Q: The target is an ankyrin repeat protein from Moumouvirus.

Target sequence: MDFANYYGSDSEILDWWLNSGLELKYTEKAMNLASQKGYINKLNWWLKSGLELKYTKEAFNFDCNERDKQIVIDWWNSSGLRNKKLIYF

Starting minibinder: QSSISFSELKEELREGLRDIVELFKKKGPESEEAFKALEKLIRALREAFKGKGDEYSEAVEKAAKKVNSRSKDDMIAALNELIMLFLLIPDQ

Backbone model:
Amino acid sequence: MDFANYYGSDSEILDWWLNSGLELKYTEKAMNLASQKGYINKLNWWLKSGLELKYTKEAFNFDCNERDKQIVIDWWNSSGLRNKKLIYF
Amino acid sequence: QSSISFSELKEELREGLRDIVELFKKKGPESEEAFKALEKLIRALREAFKGKGDEYSEAVEKAAKKVNSRSKDDMIAALNELIMLFLLIPDQ
Repeated sequence: MDFANYYGSDSEILDWWLNSGLELKYTEKAMNLASQKGYINKLNWWLKSGLELKYTKEAFNFDCNERDKQIVIDWWNSSGLRNKKLIYF
Repeated sequence: QSSISFSELKEELREGLRDIVELFKKKGPESEEAFKALEKLIRALREAFKGKGDEYSEAVEKAAKKVNSRSKDDMIAALNELIMLFLLIPDQ
């Protein structure tokens, strides 16, 4: 099966976008929503992207179950980003 | 509630975006083919995200506004808006 472009399918489109040479326009809405809803795969993509990470305190207005909330809190604590914004839970 | 599951929507958006990316590469972002593909995808997304939340509708409408001018820069900006929509869709 010749789906090399398809493998890691979300990352195929996002990696193309990252390497496109296009002006990359994004806002804090992407990471805020991913954090609020517990979308760990999206948060991991941002962390590894090399892009400027945009988020606000709204990222911590969780709208997910308690299990996913704790997973996201653990993600922020392990990410190294809390030192930049003094984010404590 | 009015639409199919978010995972099915995500797959549809992924396929649509891949088609547009290929057209941008082969024909250019200002090509008639790229415009028609973006316009078709935006119409489908308006329907699919109806009632799903303001953040999705806002992203779709930002893309729609860019496509109206058909300029190279605005077609690229429209694609960026749809990539942002893709990032907003739930993983599960």

A: All structures and binding changes here are computer predictions, not laboratory measurements.

Q: What happens when the binder takes R14A, L79F, N80H and D91N together?

A: The variant underperforms the starting design in silico and has no reliable pose. In the baseline, binder R14 and D91 form salt bridges with target D10 and K42, L79 rests on target W16, and N80 hydrogen-bonds to target W17 and the E23 backbone. Removing two charged partners could be costly, but no single mutation can be blamed.

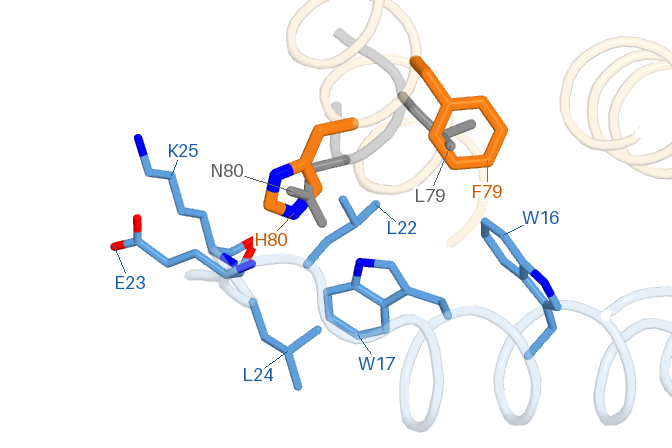
N80H and L79F near target W16, W17 and E23, with old side chains gray, new ones orange and target residues blue. The close-ups each come from a single predicted structure, whose polar contacts are dashed; some don't hold up in repeat predictions, and the text doesn't count them.

Q: And N80I alone?

A: It is predicted to be deleterious, again with no dependable placement. Isoleucine's side chain cannot make the hydrogen bonds that N80, in binder helix 4, offers target W17 and E23, which suggests they help anchor the binder.

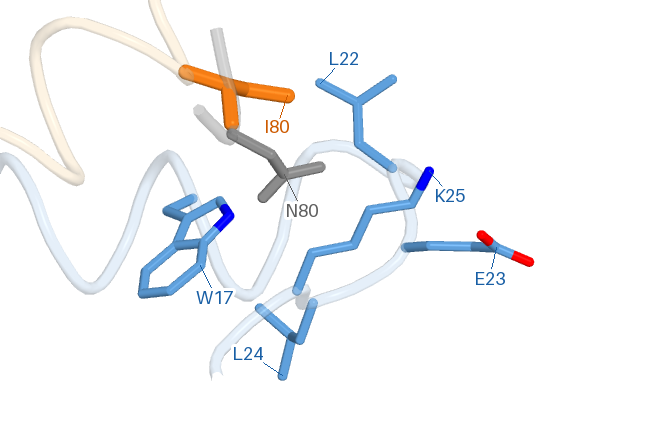
N80I beside target W17 and E23.

Q: What about F86L, further along that helix?

A: The prediction is neutral, so F86 stays. Phenylalanine lies against target D10 and L14; leucine contacts I13 and L14 and gains a backbone hydrogen bond to K42. An aromatic ring seems dispensable here.

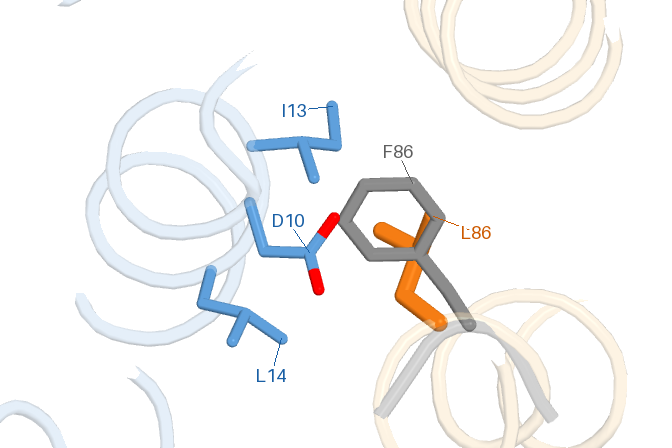
F86L with target D10, I13 and L14.

Q: How does L87M fare?

A: It outperforms the baseline in silico and is carried forward. Both side chains sit against target L14 and W46, so the contacts alone don't explain the gain. Flexible, unbranched methionine may fit this hydrophobic patch more closely.

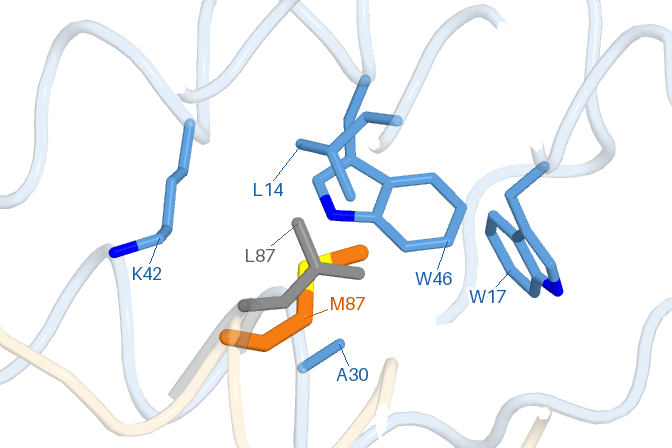
L87M among target L14, W17 and W46.

Q: What do N80Q, I83K and L88I do together?

A: They are predicted to be strongly deleterious, and the pose becomes uncertain. Glutamine lengthens the hydrogen-bonding side chain at binder position 80, lysine puts a charge where I83 meets target W17, and isoleucine reshapes the contact with target L33. Any of these could be responsible.

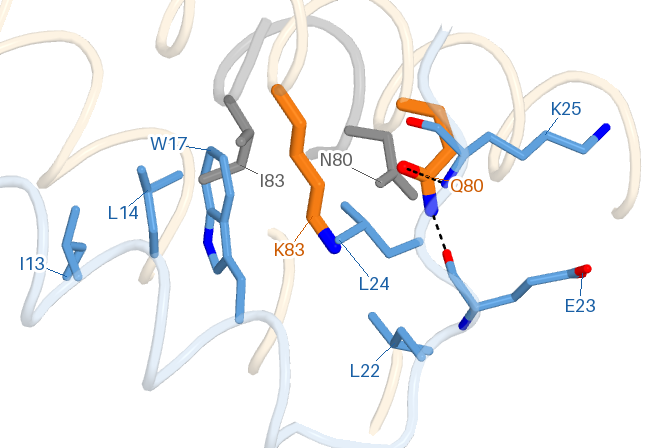
N80Q and I83K near target L14, W17 and E23.

Q: What about P29V, in a binder loop?

A: This mutation is predicted to be beneficial and joins the baseline. Proline has no consistent target contact, and valine only grazes target L22. That explains little; a change in the loop's flexibility may contribute.

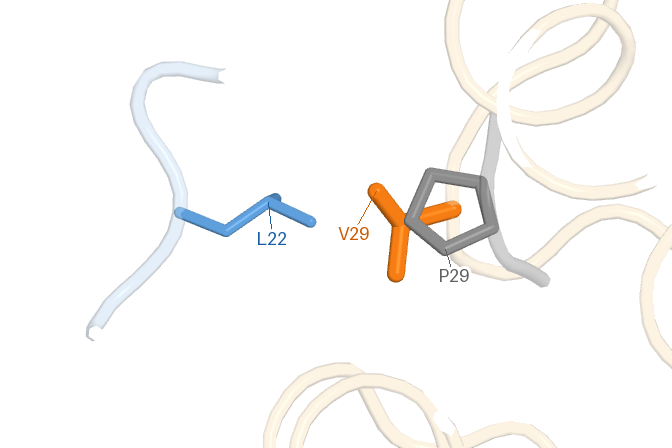
P29V near target L22.

Q: Does F24W in helix 1 change anything?

A: It is neutral in silico and is not kept. Phenylalanine contacts target L22, and the larger tryptophan reaches W16 too, without evident benefit.

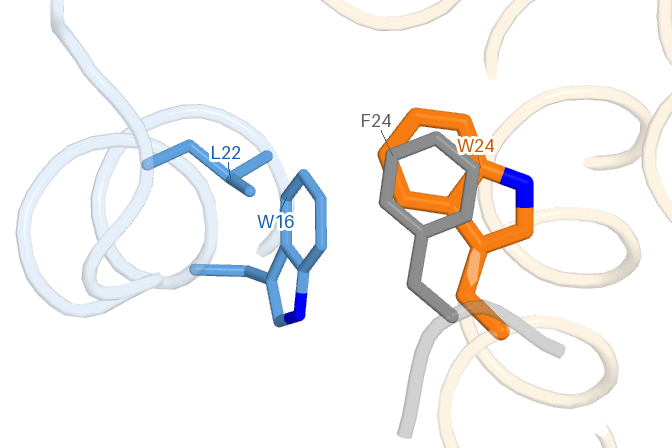
F24W with target W16 and L22.

Q: And V29M?

A: Also predicted to be neutral, so valine remains. Methionine makes fuller contact with target L22, which suggests that more packing there adds little.

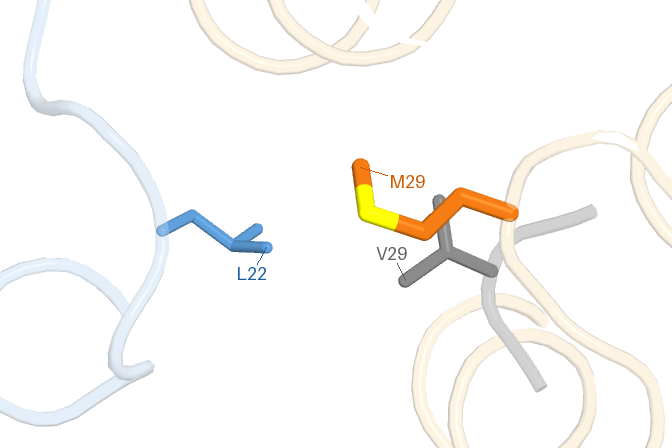
V29M beside target L22.

Q: How about N80V, I83M and P90F?

A: The variant underperforms badly in silico, with no trustworthy pose. Valine cannot supply the side-chain hydrogen bonds of binder N80, which fits the N80I result. However, the residues resting on target W17 and Y39, I83 and P90, change too.

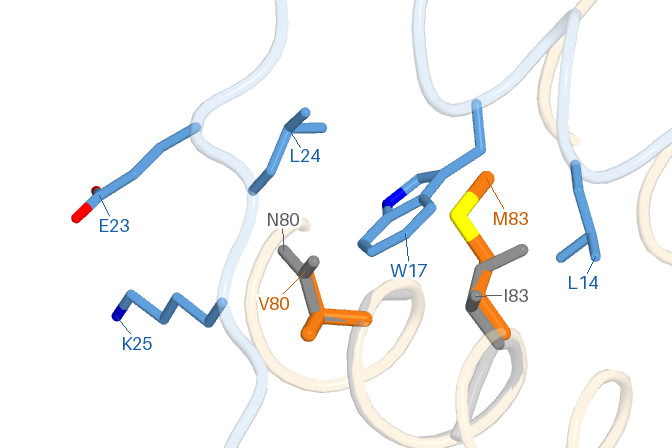
N80V and I83M, laid onto the earlier design's pose, near target W17 and E23.

Q: What does L88M do?

A: It is predicted to be beneficial and enters the baseline. Methionine keeps leucine's contact with target L33, and its backbone now hydrogen-bonds to target Y39. Since that bond involves the binder's main chain, the side chain may help by letting the end of helix 4 settle differently.

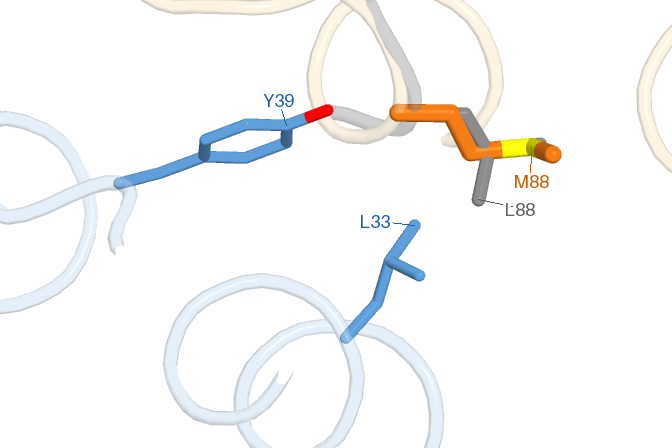
L88M with target L33 and Y39.

Q: What about Y56Q, L79F and I89M together?

A: They outperform the baseline by a wide margin in silico, and all are kept. Binder F79 spans target W16 and W17 where leucine reached only W16, plausibly because a broad ring suits two tryptophans. Binder F24 and K25 also gain contact with W16. Position 56 shifts its light touch from target Y39 to L33, position 89 keeps its backbone bond to target K42, and binder M88 loses its bond to Y39. L79F is a tempting explanation, but it is never tested alone and also appears in the first variant.

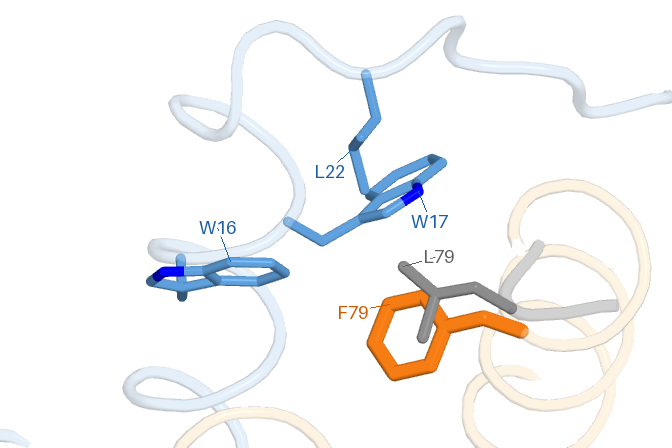
L79F with target W16, W17 and L22.

Q: And E55N, P90Q and D91W?

A: This combination is predicted to be highly deleterious. Binder position 55 loses its salt bridge to target K29, as does the unmutated E58. Q90 still meets target Y39. At position 91, tryptophan lies against target D10, L14 and K42, but gives up aspartate's salt bridge to K42 and hydrogen bonds to the target's I40 and N41 backbone. Packing may be a poor substitute for that polar network, though the effects can't be separated.

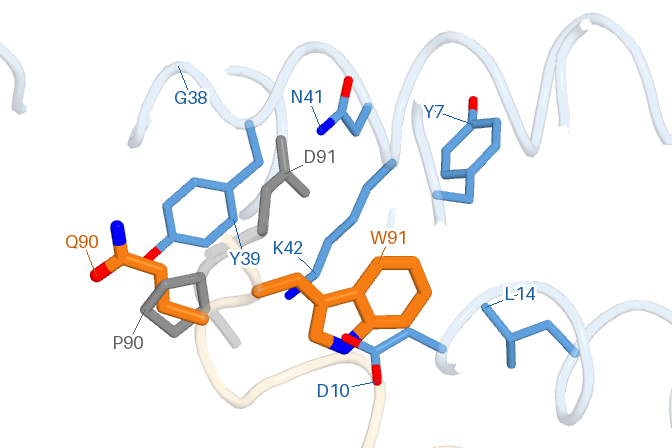
D91W and P90Q near target D10, Y39, N41 and K42.

Q: What comes of K10A, V21I, E55P and M84E?

A: The variant outperforms the baseline in silico and replaces it. Binder A10 gives up a salt bridge with target D10 but removes a positive charge near target K42. I21 adds target I13 to valine's contact with W16. P55 trades the salt bridge with target K29 for packing on L33. E84 leaves methionine's partners, target W17 and Y26, and hydrogen-bonds to T27 and its backbone, which suits a carboxylate. The credit belongs to the set.

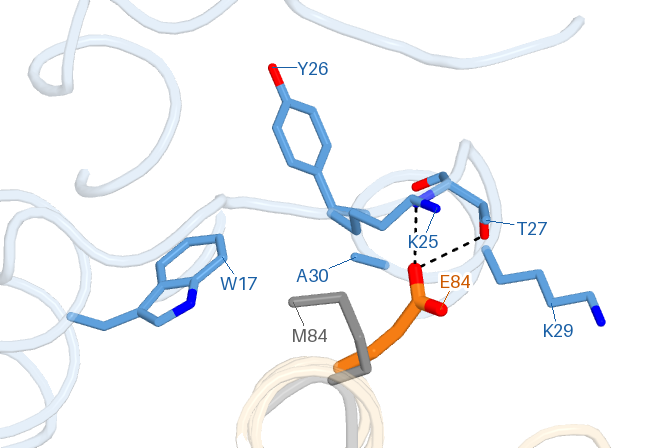
M84E near target W17, Y26 and T27.

Q: What if P55A follows?

A: The predicted effect is neutral, and proline stays. Alanine only brushes target L33, so proline's fuller contact seems to matter little.

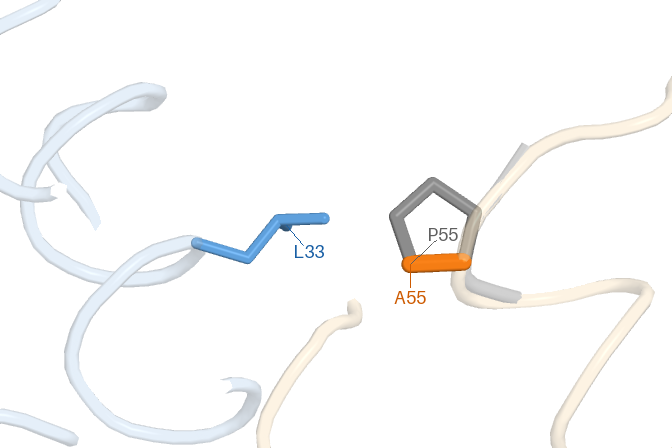
P55A beside target L33.

Q: And the charge reversal E58K, in helix 3?

A: It comes out neutral in silico and is not adopted. The salt bridge to target K29 disappears, and lysine finds no lasting partner. That pairing appears expendable, as solvent-exposed salt bridges often are.

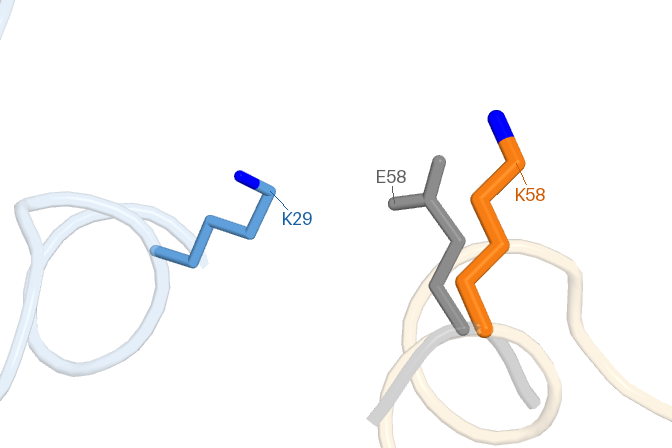
E58K near target K29.

Q: How do N80G, I83V and D91Y fare?

A: They underperform sharply in silico. Binder G80 loses asparagine's hydrogen bonds and hardly reaches target W17. V83 keeps its contact with W17, but binder F79 and P55 lose theirs with W17 and L33. Y91 hydrogen-bonds to the target's Y7 backbone while abandoning the bonds to I40, N41 and K42. Disrupting two polar anchors at once is a plausible cause.

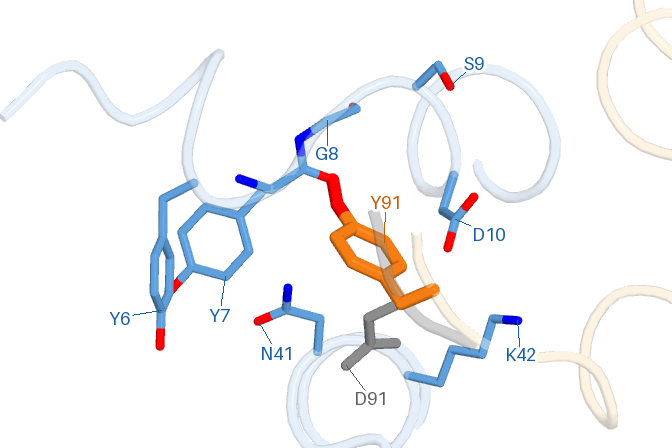
D91Y near target Y7, D10, N41 and K42.

Q: Which design is best overall?

A: The one carrying K10A, V21I, P29V, E55P, Y56Q, L79F, M84E, L87M, L88M and I89M. It far outperforms the start in silico, and its interface is predicted with confidence.

Final sequence: QSSISFSELAEELREGLRDIIELFKKKGVESEEAFKALEKLIRALREAFKGKGDPQSEAVEKAAKKVNSRSKDDMIAAFNELIELFMMMPDQ

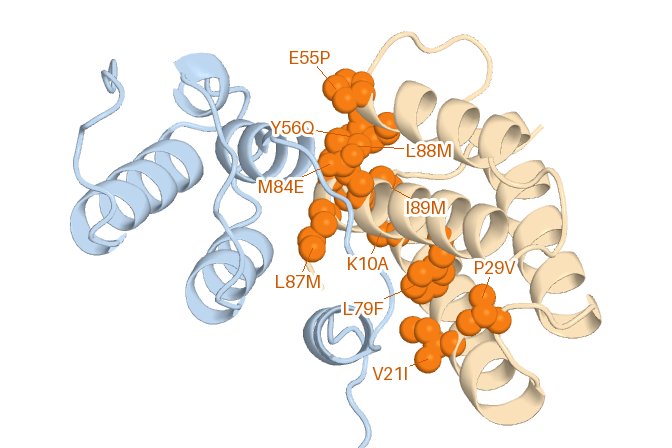
The final complex, with the target pale blue, the binder pale orange and side chains that differ from the start as orange spheres.

Q: What does this target want from a binder?

A: The predictions favor hydrophobic side chains over target I13, L14, W16, W17, L33 and W46. Binder helix 4 supplies most of them: phenylalanine at 79, isoleucine at 83, phenylalanine or leucine at 86, and methionine at 87 and 88, where each is predicted to improve on leucine by itself. Helix 1 adds L17, I21 and F24, and the following loop does better with valine than proline at 29.

Polar anchors frame that patch. Binder N80 bonds to target W17 and E23, E84 to target T27, and D91 to the target's I40–K42 stretch, while R14 and R18 pair with target D10 and E12.

The predictions argue against replacing N80, since every variant that does so underperforms, although only N80I isolates the effect. Changes to I83, P90 or D91 also look risky, but occur only in combinations. Extra bulk at binder positions 24 and 29 brings no predicted gain, and the salt bridges to target K29 appear optional.